Mutating a nanobody against the phage tail tube protein GTA-gp10

A lone tyrosine lay among the hydrophobic and charged side chains of a site formed by helices and loops on GTA-gp10, a phage tail tube protein from Roseicitreum antarcticum. This protein was the target, and the binder was a nanobody. All structures and outcomes here came from a computer model and remain plausible but untested predictions.

Target sequence: MGGPNRETVVVTLSDGSALHLRFDINAVCDFEEVMTAGGFDATRELHRMETSVRPTVSAVRAMVYASAREKRPDLTLRHVGDLLRTDGEALVKAAREAMQRAAPDPAPEGEAAEKQTPPNP

Starting nanobody: QVQLQESGGGLVQPGGSLRLSCAASGSISNIFAMGWYRQPPGKQREWVATIFKSGRIRYADSVKGRFAISRDNAKNTVYLQMNDLKPEDTAVYYCNAEIFDFESWGQGTQVTVSS

Backbone model:
Amino acid sequence: MGGPNRETVVVTLSDGSALHLRFDINAVCDFEEVMTAGGFDATRELHRMETSVRPTVSAVRAMVYASAREKRPDLTLRHVGDLLRTDGEALVKAAREAMQRAAPDPAPEGEAAEKQTPPNP
Amino acid sequence: QVQLQESGGGLVQPGGSLRLSCAASGSISNIFAMGWYRQPPGKQREWVATIFKSGRIRYADSVKGRFAISRDNAKNTVYLQMNDLKPEDTAVYYCNAEIFDFESWGQGTQVTVSS
């Protein structure tokens, strides 16, 4: 429930409707529920979503599902899978953007920031 | 395959209570979430509550504090306790089970809140 939020990414779907994605702590928990149920290591899959160039389709689906729930808790995982078929490229970009907006500010200076610095818990 | 059987709907006066049940059978070990949705007359289906396999629970704002979802793992049954019912809670209530690649829906049970 809330007004406009700089962490929220709005994506226009191919049917003209808008989907709002926000990757807050509740979304992290929802992502973990889905990935664990699928037999995946949820912590590793979250890390993969944050750092991988090509995350798995299963992780992308879970991320969109979890990120959409604030405004669209009615969407099921299967429905999100269908949306990826029709709007996949847009949804992947939006989900990763939502993750970036939820992250702390990056360290200054480019190459040092590119190192695989251990994440702060 | 998962089959869902809903029960417990009916007519109740405002302020009253009902408990809905949803018994799951079939390949139930792969269910990661079960929940309740409702479709009010002339409106689209809306989400009510979810219980994840882990036991974590989420509610729609409109029912939070009045409805309680719970699960009996021995009976493979999910319940929706609905208290302080209001006319706007009138709807067909559907049970849903989410499996990683599929979902199943119950047939729906009518809840009518009327004086």

Residues are numbered sequentially along each chain, not by an antibody scheme. Each trial mutated the parent sequence, meaning the best design so far, and was compared with it.

1. The first trial put threonine in place of Ser54, a CDR2 residue that hydrogen-bonded to the target's Glu33. Predicted affinity decreased, and the mutation was dropped. Threonine kept the bond and also pressed against Glu33, so the contacts did not explain the loss. Its branched side chain may have suited the loop less well.

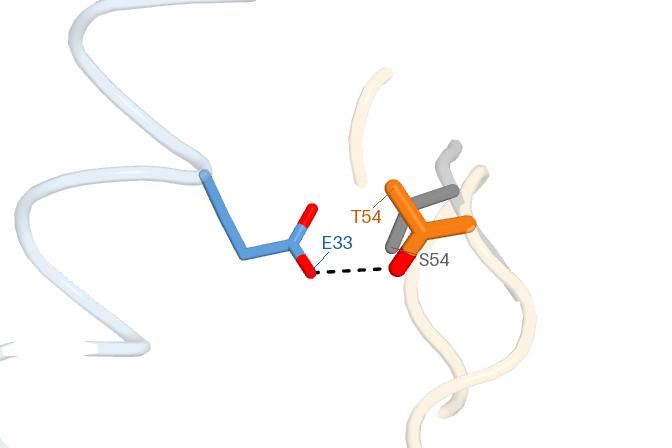
Threonine in place of Ser54 beside target Glu33, with the old side chain gray, the new one orange and the target residue blue. Only one of the repeated predictions is pictured each time, with dashes for its possible hydrogen bonds; a bond that most other predictions lack is treated as absent in the text.

2. Aspartate in place of Asn30 in CDR1 was paired with isoleucine in place of Phe102 in CDR3. Neither original residue touched the target consistently. The pair was computed to be unfavorable and was discarded. The replacements made no lasting contact either, leaving the cause unclear.

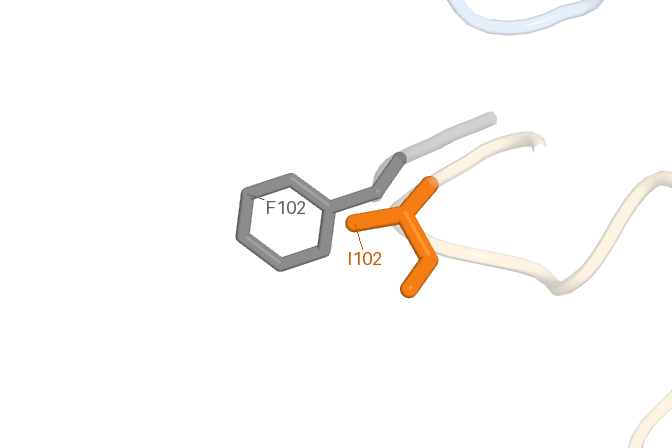
Isoleucine in place of Phe102, with no target residue near enough to draw.

3. CDR3 received glycine in place of Glu98 and leucine in place of Phe100. On the target, Glu98 had hydrogen-bonded to Tyr65 and the Leu77 backbone while resting against Thr76. The Phe100 ring had lain against target Val34, Gly38, Phe40 and Ser58, and its backbone had bonded to Arg61. The combination was predicted to be harmful and was set aside. Of these contacts, only the backbone bond to Arg61 survived. The losses probably mattered, but the two mutations' shares could not be separated.

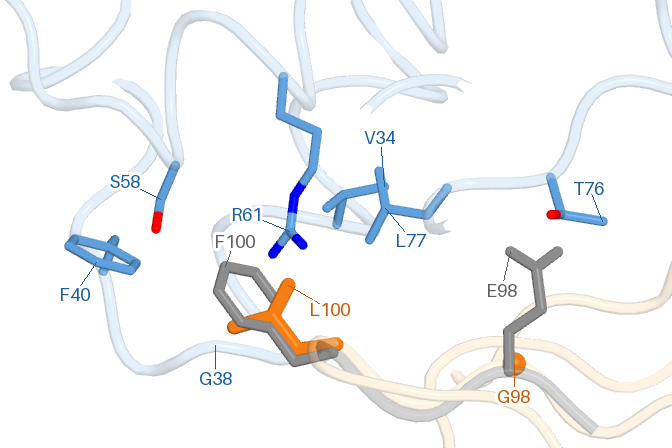
Glycine in place of Glu98 and leucine in place of Phe100, with target Val34, Gly38, Phe40, Ser58, Arg61, Thr76 and Leu77.

4. Aspartate in place of Glu98 shortened the side chain that reached target Tyr65, Thr76 and Leu77. Predicted affinity decreased sharply, so glutamate stayed. The model could not place this variant reliably on the target. Since both residues are acidic, reach was the likely difference: a chain one carbon shorter may have been unable to make the same hydrogen bonds.

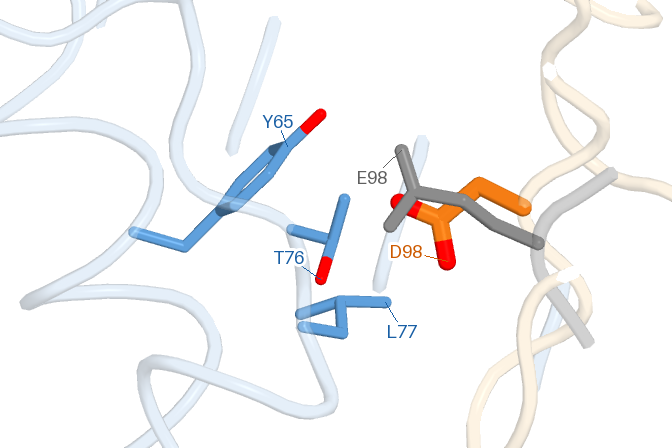
Aspartate in place of Glu98, near target Tyr65, Thr76 and Leu77.

5. This trial combined threonine in place of Ser54, the partner of target Glu33, with glutamate in place of Asp101, which formed a salt bridge with target Arg61. The result was computed to be unfavorable, and neither was kept. Threonine again bonded to Glu33 and leaned on it, while Glu101 only grazed target Arg61 and Arg78. Losing the bridge may have contributed, although threonine alone had already lowered the prediction.

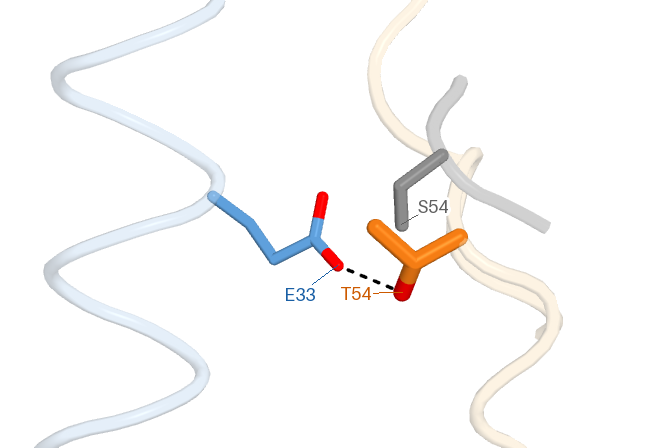
Threonine in place of Ser54, next to target Glu33.

6. Arginine went in place of Phe32, whose ring extended from CDR1 onto target Val34, Ala37 and Leu77. The mutation was predicted to be very harmful and was rejected. No dependable arrangement of the complex emerged. A charged group is costly to strip of water, and this hydrophobic patch probably offered little in return.

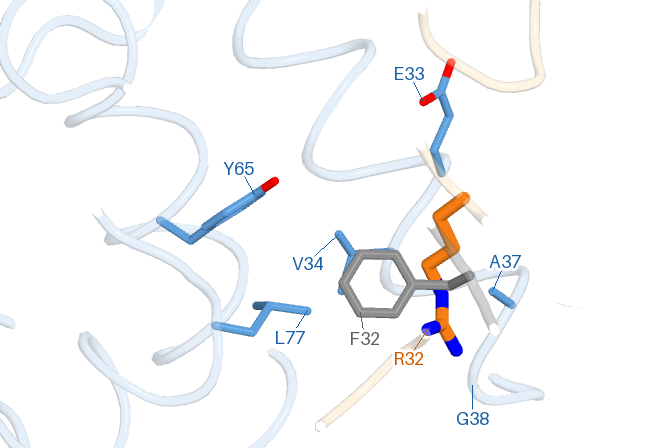
Arginine in place of Phe32, among target Glu33, Val34, Ala37, Gly38, Tyr65 and Leu77.

7. Lysine in place of Arg56 in CDR2 came with asparagine in place of Asp101. Arg56 had touched target Cys29 and formed a salt bridge with Asp30, while Asp101 had paired with target Arg61. Predicted affinity decreased, leaving the parent sequence unchanged. Lysine held its bridge but lost Cys29, and asparagine made only a hydrogen bond to Arg61. Either reduced packing or the missing charge pair could have been responsible.

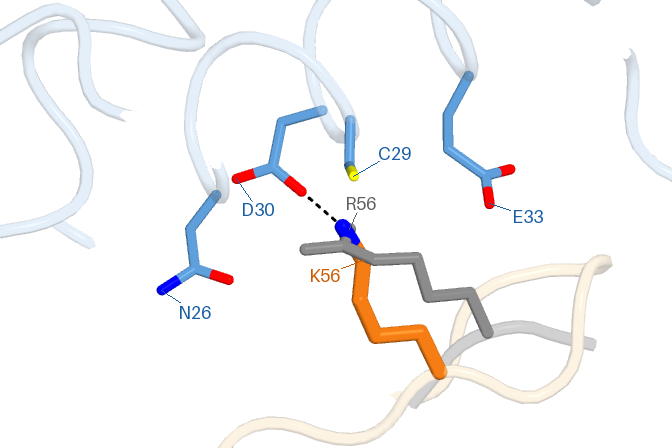
Lysine in place of Arg56, with target Asn26, Cys29, Asp30 and Glu33.

8. Threonine was tried in place of Ile99, a CDR3 residue with no regular target partner. Predicted affinity increased, and this variant became the parent sequence. Thr99 merely brushed target Leu77, too little to explain the gain. A smaller, more polar side chain may have helped the loop settle between the contact-making Glu98 and Phe100.

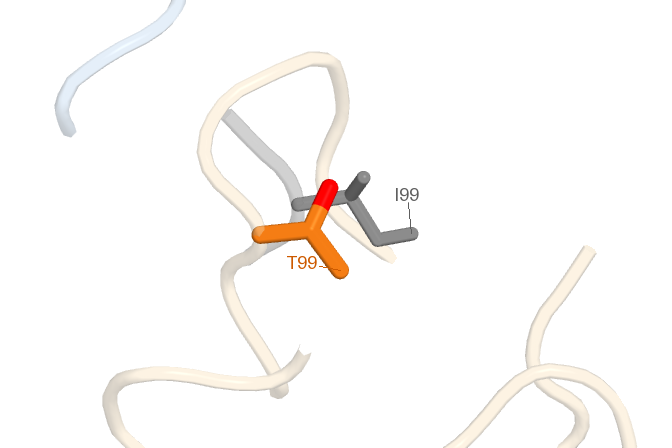
Threonine in place of Ile99, with no target residue close enough to show.

9. Proline in place of Phe32 removed a ring that now touched target Tyr65 as well as Val34, Ala37 and Leu77. It was computed to be unfavorable and was not retained. Proline reached only Val34 and Ala37. Elsewhere, the binder's Lys53, Arg56 and Phe100 gained packing against target Ala37, Glu33 and Arg61, respectively, but this apparently did not make up for the half-covered patch.

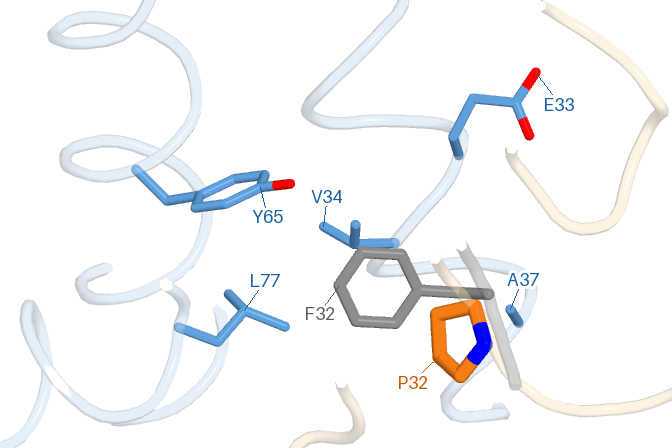
Proline in place of Phe32, facing target Glu33, Val34, Ala37, Tyr65 and Leu77.

10. Glycine in place of Ser54 removed the side chain that bonded to target Glu33. The mutation was predicted to be harmless but brought no gain, so serine remained. Glycine bonded to Glu33 through its backbone. Together with the threonine result, this suggested that small size mattered more here than a hydroxyl group.

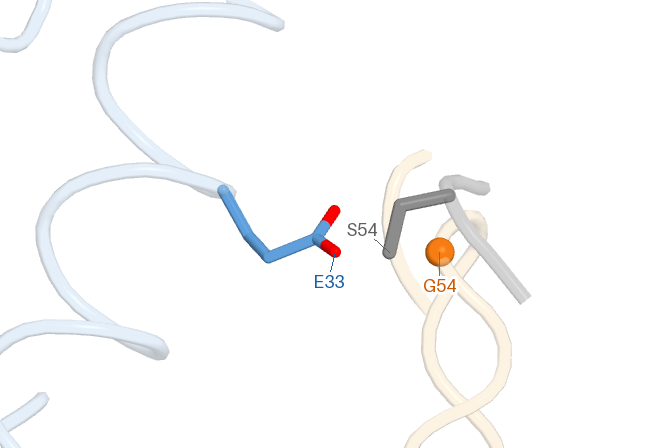
Glycine in place of Ser54, beside target Glu33.

11. Valine in place of Phe32 was combined with arginine in place of Thr99. The ring had covered target Val34, Ala37, Tyr65 and Leu77, whereas the threonine had only skimmed Leu77. Predicted affinity decreased greatly, and both mutations were dropped. Valine lost Tyr65 and Leu77, and arginine made the same faint contact as threonine. Valine was probably too short to span the patch, though arginine may have added its own cost.

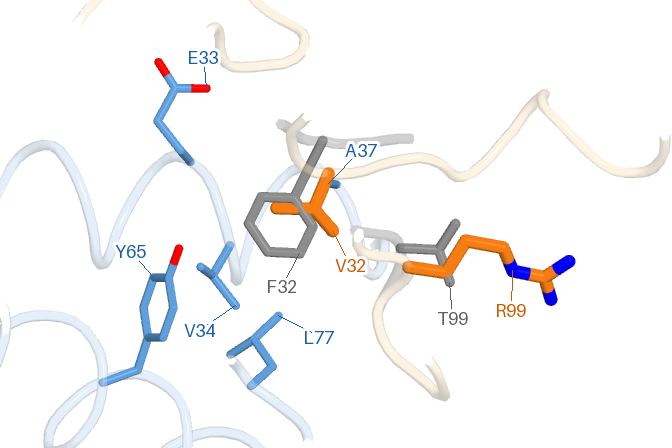
Valine in place of Phe32 and arginine in place of Thr99, with target Glu33, Val34, Ala37, Tyr65 and Leu77.

12. Lysine went in place of Phe32, over that same patch, and serine in place of Glu103. This CDR3 glutamate had hydrogen-bonded to target Thr76 and lain against both Thr76 and Arg78. The pair was computed to be strongly unfavorable and was discarded. The model found no trustworthy binding position. A charge on the hydrophobic patch was a plausible cause, as in trial 6, but serine's part was unknown.

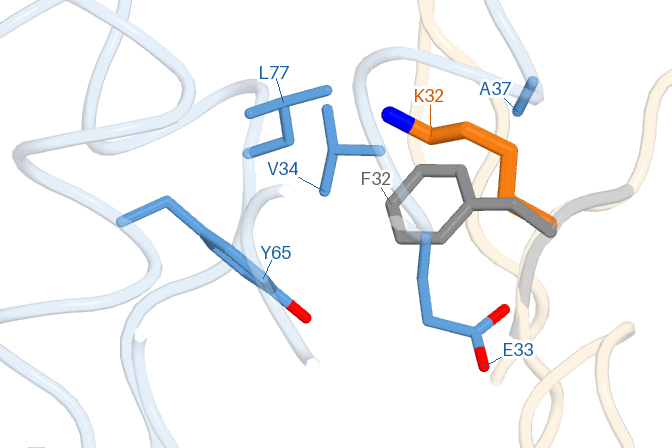
Lysine in place of Phe32, overlaid on the parent's pose near target Glu33, Val34, Ala37, Tyr65 and Leu77.

13. Proline in place of Phe52 in CDR2 accompanied isoleucine in place of Glu103. Phe52 had rested on target Glu33, and Glu103 on Thr76 and Arg78. Together they were predicted to be very harmful, and the parent sequence stood. The complex was too uncertain for contacts to be read. Proline may have distorted CDR2, and isoleucine's side chain could not have replaced the hydrogen bond, but neither was tested alone.

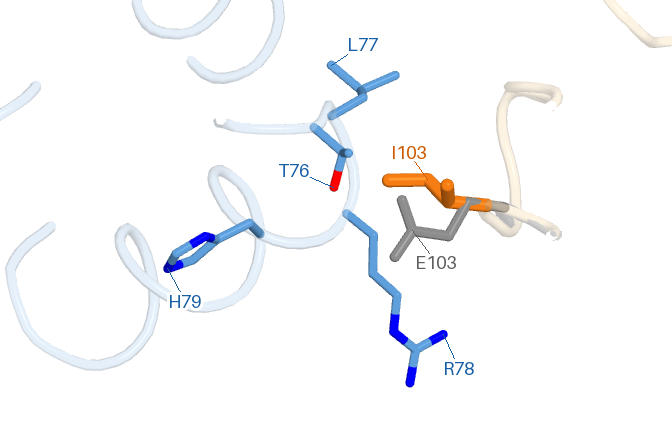
Isoleucine in place of Glu103, overlaid on the parent's pose near target Thr76, Leu77, Arg78 and His79.

14. Tyrosine in place of Arg58 in CDR2 was paired with aspartate in place of Phe102, which had no stable target contact. Arg58 sat near the target's likewise positive Arg69, and its initial salt bridge to target Asp30 was absent in the current parent. Predicted affinity increased, and both mutations entered the parent sequence. Tyr58 hydrogen-bonded to Asp30 and lay against Arg69, while Asp102 lightly touched target Arg78. The binder's Phe52 also gained contact with target Tyr65, and its Lys53 backbone bonded to target Glu33. Relief of charge repulsion was a likely benefit, but an acid near Arg78 may also have helped.

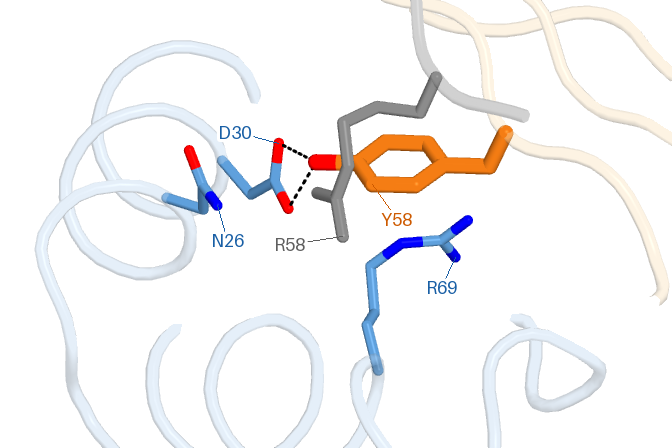
Tyrosine in place of Arg58, with target Asn26, Asp30 and Arg69.

15. Serine was put in place of the binder's Asn30, which by now grazed target Ala37. Predicted affinity was essentially unchanged, and asparagine was retained. Serine made no persistent contact, although the binder's Phe100 picked up target Met35. Position 30 seemed to contribute little directly.

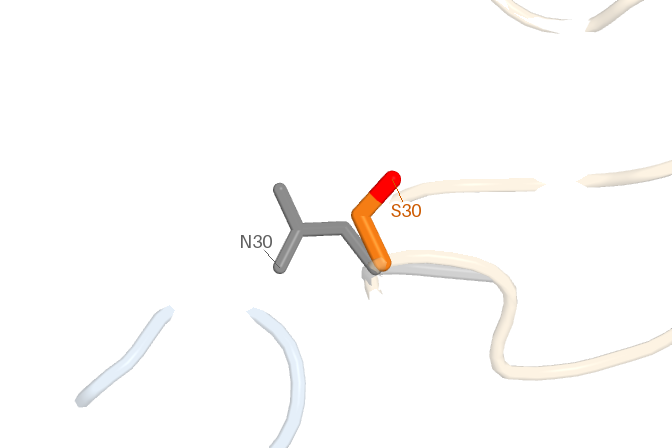
Serine in place of Asn30, with no target residue within drawing range.

16. Phenylalanine in place of Tyr58 came with proline in place of Phe100. Tyr58 had engaged target Asp30 and Arg69, and Phe100 had contacted target Val34, Gly38, Phe40, Ser58 and Arg61. The pair was computed to be neutral and was not adopted. Phe58 lost the Asp30 bond but rested on target Arg69 and Pro73. Pro100 sat against target Ala37 and Gly38 and kept the backbone bond to Arg61. Neither the hydroxyl at 58 nor the ring at 100 appeared essential, though opposing effects could have canceled.

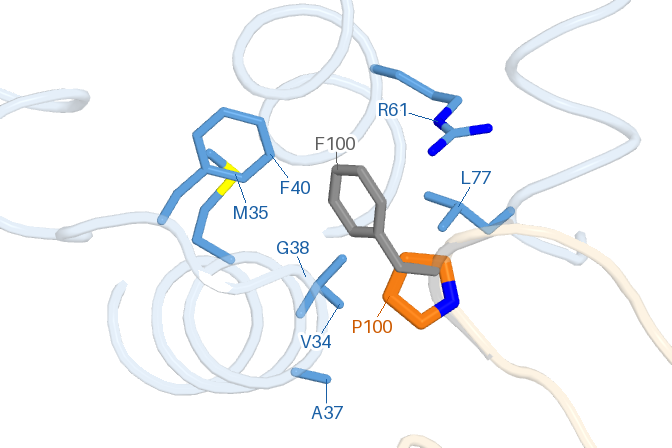
Proline in place of Phe100, among target Val34, Met35, Ala37, Gly38, Phe40, Arg61 and Leu77.

The best design overall came from trial 14, with tyrosine in place of Arg58, threonine in place of Ile99 and aspartate in place of Phe102. Its predicted affinity was far higher than that of the starting nanobody, and its interface was modelled with confidence.

Final nanobody: QVQLQESGGGLVQPGGSLRLSCAASGSISNIFAMGWYRQPPGKQREWVATIFKSGRIYYADSVKGRFAISRDNAKNTVYLQMNDLKPEDTAVYYCNAETFDDESWGQGTQVTVSS

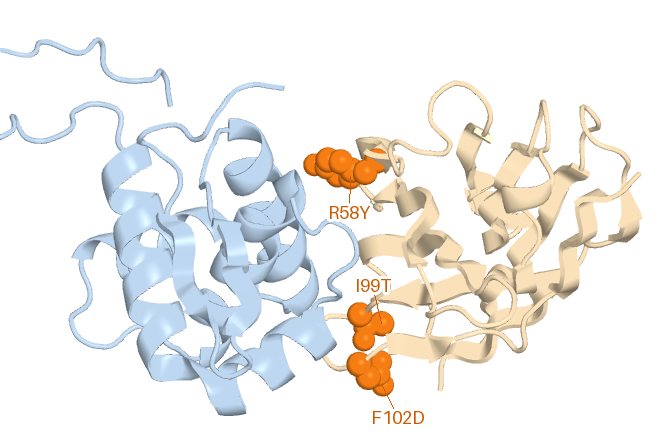
The whole final complex, with the target pale blue, the binder pale orange and the side chains that differ from the start as orange spheres.

The predictions favored a binder with phenylalanine at position 32, spanning the target's Val34, Ala37, Tyr65 and Leu77, and glutamate at 98, long enough to reach the Leu77 backbone. Around these, the best design kept salt bridges from Arg56 to target Asp30 and a hydrogen bond from Glu103 to target Thr76. Its Phe52 lay against target Asp30, Glu33, Tyr65 and Arg69, while the untested framework residues Tyr37 and Trp47 met the target loop around Asp74.

Elsewhere on the binder, the model preferred a small residue at 54 and threonine at 99. It also favored an uncharged aromatic ring at 58, facing target Arg69, in combination with aspartate at 102. Position 100 fared best when it both packed near target Gly38 and bonded to Arg61 through its backbone. The predictions argued against positive or smaller side chains at 32, shorter ones at 98 and threonine at 54. Replacing Phe52, Arg56, Asp101 or Glu103 also looked risky, though that evidence came only from paired mutations.